Researcher: The target is the DNA protection during starvation protein from Roseobacteraceae, and the starting design is a 68-residue minibinder.

Target sequence: MKSNSVKEDTLAAVLGKVFRLYVQSHCYHWNVEGPNFRNMHAMFETQYQTLNGFIDAIAERLRVLGIKAPASLDELLALSNATQVSTAQTTDEMLTNHCADFQRFIDVLRNAIQVLDDVRDDGTVGILSDILKWCEKEHWMMSATMK

Starting binder sequence: QSYRPEYDEQERALRRLLRRLRRRGDPGDAEIIEAAEEILDLLNEDTASAYDNADFIQARLIRLRRER

In silico complex, binder last:
Amino acid sequence: MKSNSVKEDTLAAVLGKVFRLYVQSHCYHWNVEGPNFRNMHAMFETQYQTLNGFIDAIAERLRVLGIKAPASLDELLALSNATQVSTAQTTDEMLTNHCADFQRFIDVLRNAIQVLDDVRDDGTVGILSDILKWCEKEHWMMSATMK
Amino acid sequence: QSYRPEYDEQERALRRLLRRLRRRGDPGDAEIIEAAEEILDLLNEDTASAYDNADFIQARLIRLRRER
Repeated sequence: MKSNSVKEDTLAAVLGKVFRLYVQSHCYHWNVEGPNFRNMHAMFETQYQTLNGFIDAIAERLRVLGIKAPASLDELLALSNATQVSTAQTTDEMLTNHCADFQRFIDVLRNAIQVLDDVRDDGTVGILSDILKWCEKEHWMMSATMK
Repeated sequence: QSYRPEYDEQERALRRLLRRLRRRGDPGDAEIIEAAEEILDLLNEDTASAYDNADFIQARLIRLRRER
């Protein structure tokens, strides 16, 4: 019972954060402009497509554990615990903020993996580790783009 | 070092919630009060790890309120 609530709370927190990045990737895909437009437009699209798969993987893992997945917009917003995505950002601000938010999510994933490893949820650790690897690669790609 | 202004509204909302629950005095709210207090302590620490931990407690708070 205690370890199941730990799994539930940990995965719900991750779900909210990945959902926030999913929304932000859409916003930036739609609104990016400038000389690097084609690359950034494609990058944000690939990102929200991949994040959509991760949302599904996390939600279905909750169901495998016998837990209902948070699915209302109100719950997902509260779980993300983040400011609204701004449409007023410049392209440089978009990339800077997105990269920083990926680093924050990387840190969340590392903490979540530690928690789930402590309760021996190897299946969830595996899922989150795959997400973490992808996020680290995307963070590097964005950092290099900002150079 | 890691001031995060997005948590300012969360802090205000939690203080309002605590005021309401403490005034009501329902023993069934004890875990919710404890979670809210824990989040506020973590936000006051104002470190990157404290903010990450607060996110996990926020998820617990949402679950506890849903179960009520």

How does this binder sit on the target?

Modeller: The predictions give it no reliable placement, so there are no starting contacts to trust. Every structure and change in binding here comes from computation, not measurement.

Researcher: What does Q58E do in the binder's third helix?

Modeller: Its predicted effect is negative. A neutral amide becomes a charged carboxylate of similar size, but neither version settles on the target, so contacts cannot explain the decline.

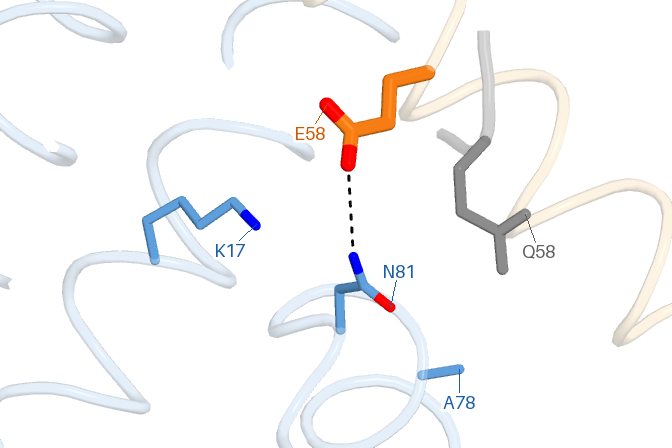
Binder edit Q58E, with the old side chain in gray, the new one in orange, and target K17, A78 and N81 in blue. Here and below, any dashes link polar atoms that lie close in one sampled model; the text counts only contacts that most of the models share.

Researcher: What about Y7W in the first helix together with R63Y in the third?

Modeller: That mutant is inferior to the start by the score. One edit enlarges an aromatic ring and the other replaces a positive charge with a ring. The placement stays uncertain, and their effects cannot be separated.

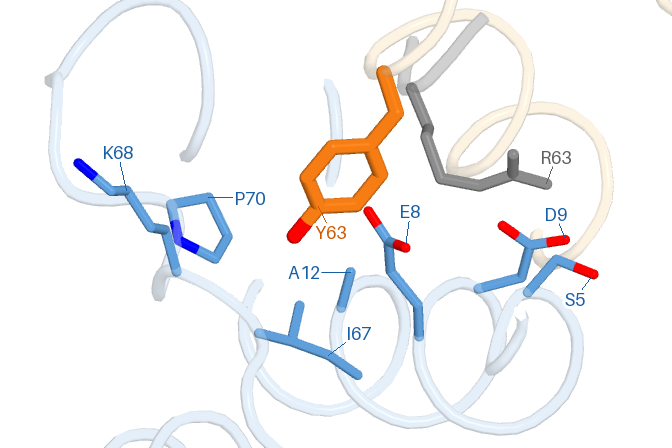
Binder edit R63Y, with target residues including S5, E8, D9 and A12.

Researcher: And A59G, in the third helix?

Modeller: It is computed to be unfavorable, again without a dependable pose. Glycine may loosen the helix, though that is an inference from general chemistry. The starting design stays.

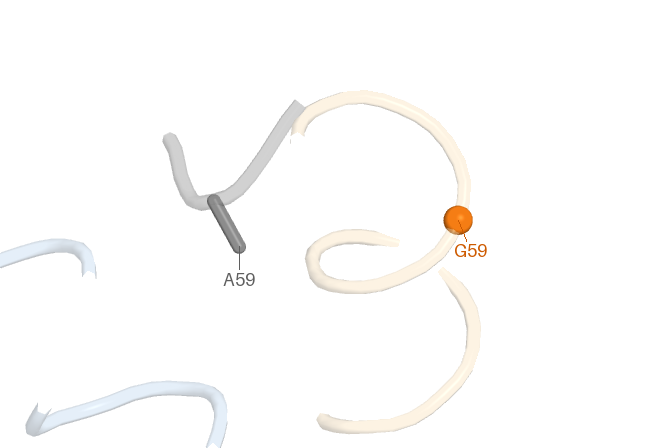
Binder edit A59G, with the old binder laid onto the new pose and no target residue near enough to draw.

Researcher: How does Q58F fare?

Modeller: It is predicted to be advantageous and becomes the best design so far. The binder now takes a defined position, with F58 lying against target N81 and its first and third helices meeting the target. Since glutamate here does worse than glutamine, a broad nonpolar surface may be what helps the helix settle.

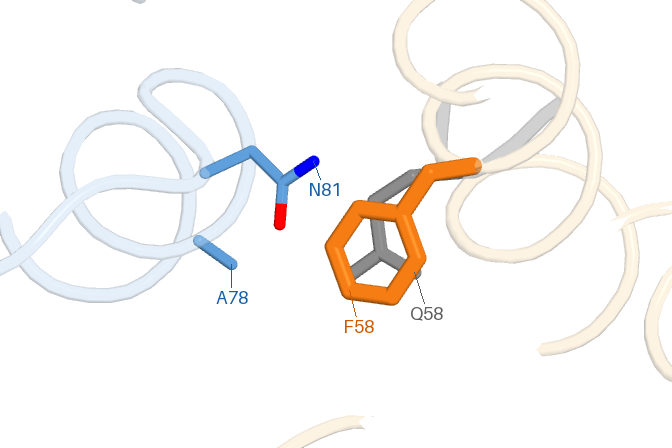
Binder edit Q58F beside target A78 and N81.

Researcher: With F58 in place, what does I39V do?

Modeller: It is predicted to be tolerated, with no real gain, and is not kept. Neither side chain at this second-helix position holds a contact with the target. Elsewhere, binder Y7 and D55 lose their links to target R104, and D55 its hydrogen bond to target N81, while binder Q10 gains packing against N81.

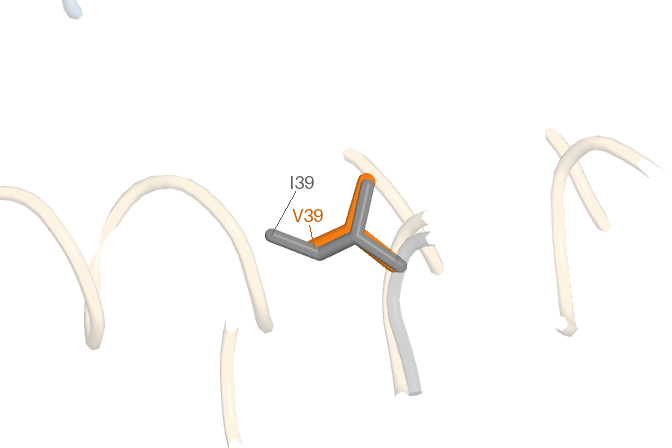
Binder edit I39V, with no target residue close enough to show.

Researcher: What happens with Q10M and D55N together?

Modeller: The predicted effect is negative, and the pose becomes uncertain. Beforehand, both binder residues hydrogen-bond to target N81, and D55 forms salt bridges with target K17 and R104. Methionine lacks glutamine's amide, and asparagine lacks the charge for those bridges, so either edit could be responsible.

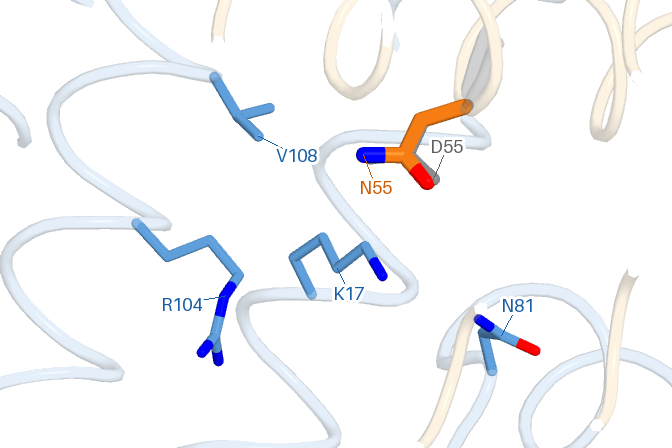
Binder edit D55N among target K17, N81, R104 and V108.

Researcher: And P5A, early in the first helix?

Modeller: The mutant is about level by the score and is set aside. Neither proline nor alanine steadily touches the target. Binder E6 loses its contact with target T83, at little apparent cost.

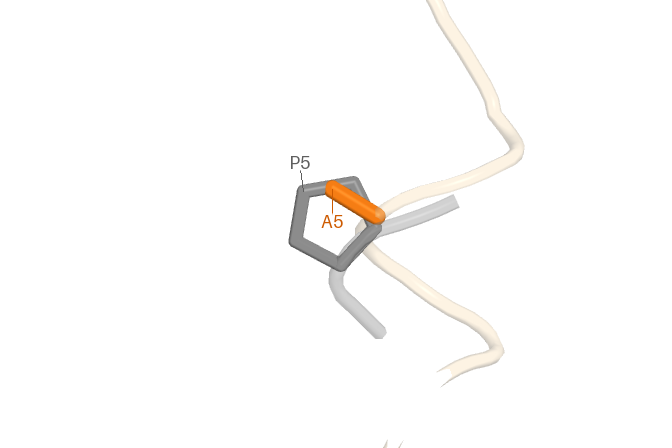
Binder edit P5A, with no target residue within drawing range.

Researcher: What does A59L do?

Modeller: It is predicted to be severely damaging. The binder's alanine fits against target D9 and A13, whereas the leucine mutant has no reliable placement. Leucine is probably too bulky where the helices approach closely. Glycine also does worse, in the starting design, suggesting that a single methyl group suits this spot.

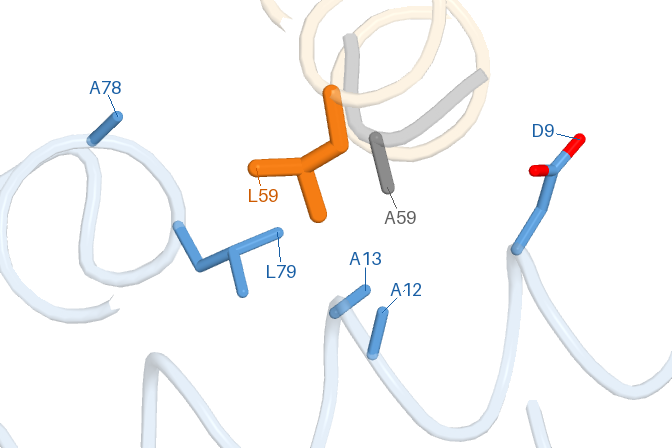
Binder edit A59L with target D9, A12, A13, A78 and L79.

Researcher: How about R63K?

Modeller: That is computed to be strongly unfavorable. Binder R63 rests against target E8 and forms salt bridges with both E8 and D9; with lysine, the defined pose is lost. Positive charge alone seems insufficient. Arginine's longer reach and broad guanidinium group may be needed to engage this acidic patch.

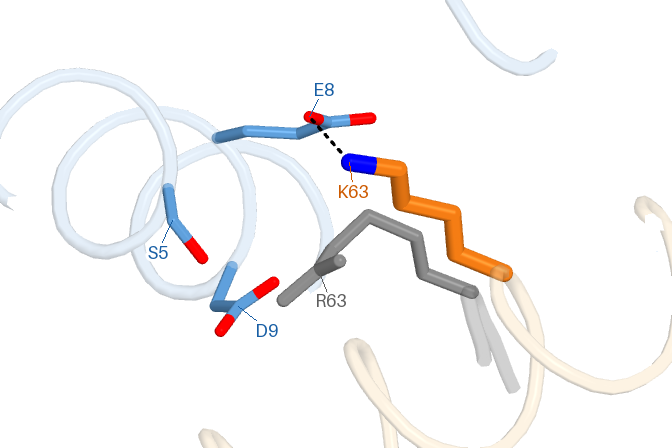
Binder edit R63K near target S5, E8 and D9.

Researcher: What comes of Y3R, in the first helix?

Modeller: The predicted effect is neutral, so tyrosine stays. Binder Y3 leans on target R104, while arginine finds no lasting partner. Meanwhile, binder E6 gains contact with target A82, and binder D52 no longer sits close to the like-charged target D107. Those shifts may offset the loss.

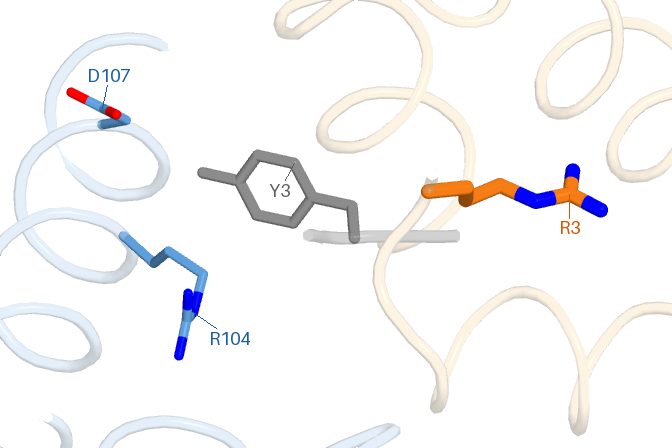
Binder edit Y3R with target R104 and D107.

Researcher: And Y3T combined with F56S?

Modeller: The pair is inferior by the score and leaves the placement unresolved. Binder Y3 had contacted target R104, while F56 had nestled among target T10, A13, V108, N111, A112 and V115. Small, polar serine cannot cover that largely nonpolar surface. Since Y3R is tolerated, F56S is the likelier cause, but no mutant isolates it.

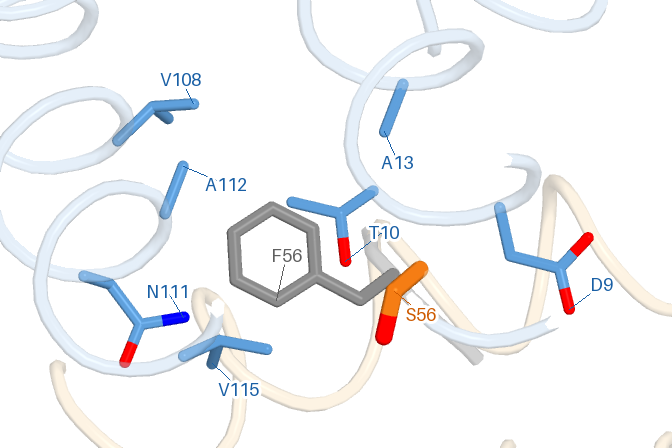
Binder edit F56S, with target residues including T10, A13, V108, A112 and V115.

Researcher: What does D52S do in the third helix?

Modeller: It is computed to be strongly favorable and joins F58 in the best design so far. The aspartate had pressed against target D107, putting two negative charges together. Serine instead sits against target V108 and N111. Binder Y3 gains a hydrogen bond to D107, and binder A48 also meets that residue. Relief of repulsion plausibly allows a closer fit, even though binder E6 now approaches the acidic target D101.

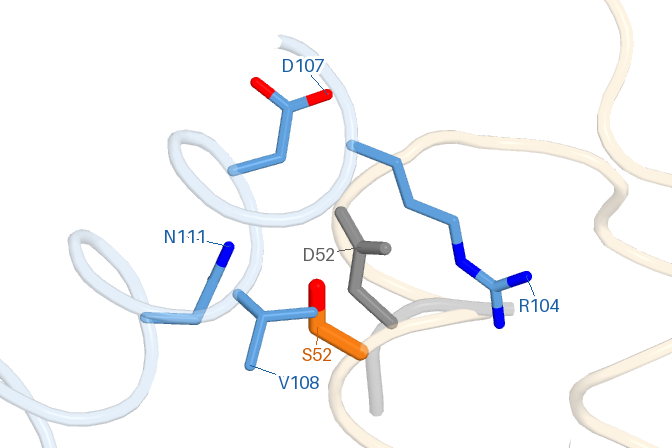
Binder edit D52S among target R104, D107, V108 and N111.

Researcher: One helical turn away, what about S49Q?

Modeller: It is predicted to be tolerated without benefit and is not carried forward. Serine's hydrogen bond to target N111 gives way to a glutamine that only grazes target N111 and Q114. Binder N53 picks up a hydrogen bond to N111, which may compensate.

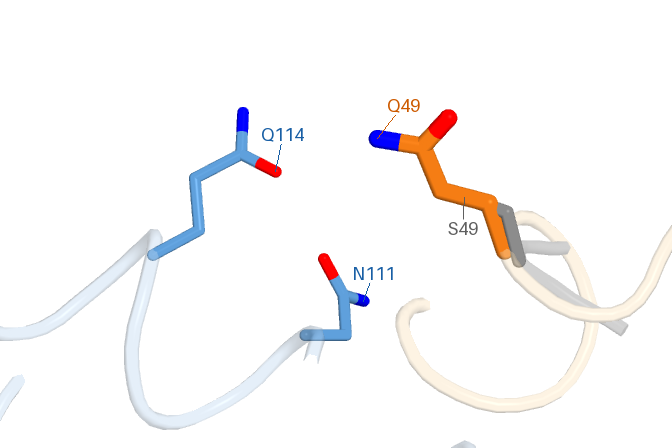
Binder edit S49Q beside target N111 and Q114.

Researcher: And S49D at the same position?

Modeller: This mutant is superior by the score, so D49 is kept. Like serine, aspartate hydrogen-bonds to target N111. Elsewhere, binder E6 gains a salt bridge with target R20, while binder Q10 and D55 lose their hydrogen bonds to target N81 and F58 moves off it. A charged acceptor for N111 or the new bridge could help, but the contacts do not settle the cause.

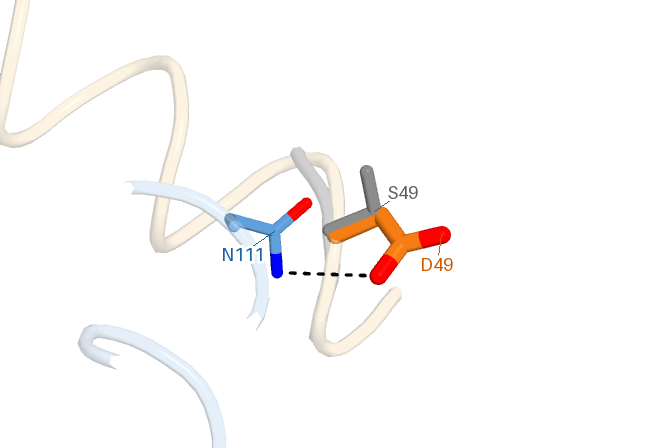
Binder edit S49D next to target N111.

Researcher: How does that design respond to R63A?

Modeller: The predicted effect is strongly negative. Arginine lies along target E8 and forms a salt bridge with target D9, and alanine holds neither. Binder A59 also loses contact with target A13. New hydrogen bonds from binder D49 and N53 to target N111 apparently cannot make up for this.

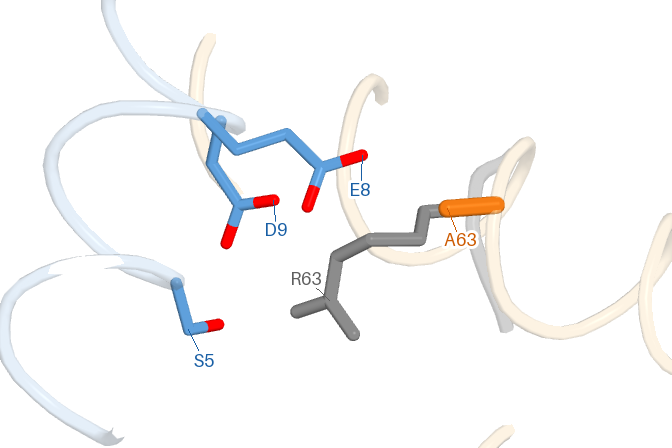
Binder edit R63A with target S5, E8 and D9.

Researcher: What about Y3N with R63L?

Modeller: Together they are predicted to be highly damaging. Asparagine gives up tyrosine's contacts with target R104 and D107. Leucine still touches target E8 but cannot form the salt bridge to D9. Among other shifts, binder E6 loses its bridge to target R20, and binder R4 comes near the like-charged target R104. The result fits a need for arginine at 63, although Y3N may contribute.

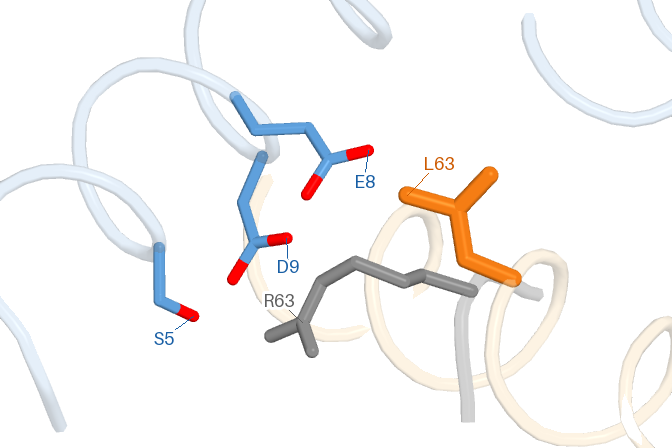
Binder edit R63L near target S5, E8 and D9.

Researcher: And A48P with N53Q?

Modeller: The combination is computed to be favorable, and both edits are kept. Proline rests against target D107 as alanine did, while glutamine loses asparagine's faint contact with target N111. These contacts do not explain the gain. Proline might steady the beginning of the third helix, but neither edit can be credited alone.

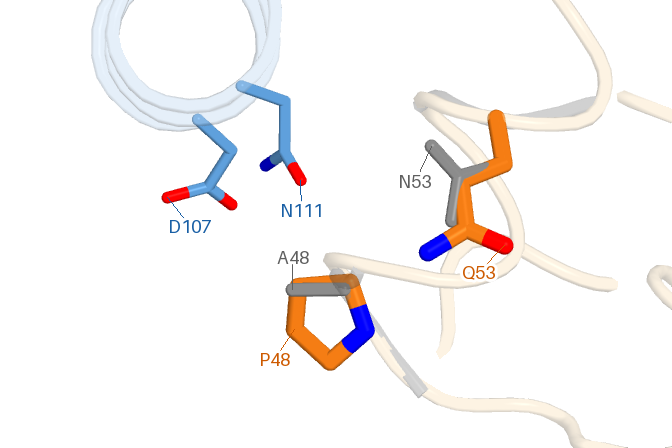
Binder edits A48P and N53Q with target D107 and N111.

Researcher: Which design is best overall?

Modeller: The one carrying A48P, S49D, D52S, N53Q and Q58F. It is far superior to the start by the score, and its interface is confidently predicted.

Its sequence: QSYRPEYDEQERALRRLLRRLRRRGDPGDAEIIEAAEEILDLLNEDTPDAYSQADFIFARLIRLRRER

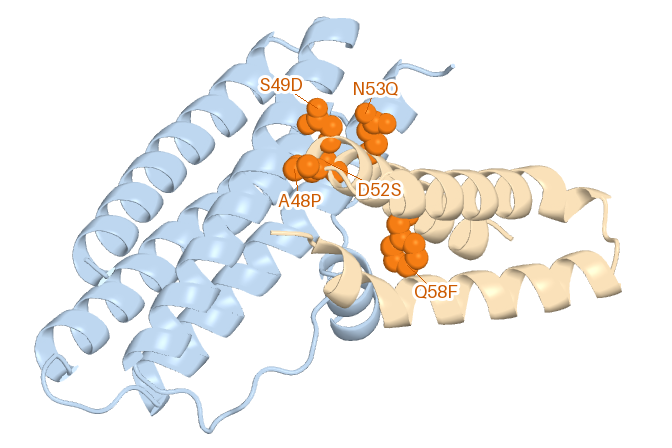
The whole final complex, with the target in pale blue, the binder in pale orange, and side chains that differ from the start as orange spheres.

Researcher: What does this target want from a binder?

Modeller: The predictions favor an interface carried mainly by the binder's third helix, with a nonpolar center. Aromatic F56 covers the patch around target A13 and V108, and small A59 fits against target D9 and A13. F58, now against target A78, sits near I62, which meets target E75, A78 and L79.

Around that center, they favor complementary charges. Binder R63 pairs with target D9, binder R66 with target E8 and E75, and binder D55 with target K17. Near target D107 and N111, the preferred binder has a small neutral serine at 52 and a hydrogen-bonding aspartate at 49. In the first helix, Y3, E6 and Y7 gather around target R104. Some of these roles, including those of I62 and R66, rest on modelled contacts alone.

The predictions disfavor an acid at binder position 52, glutamate at 58, glycine or a bulky residue at 59, and replacing R63, even with lysine. Paired edits also suggest, less firmly, keeping the negative charge at 55 and the aromatic ring at 56.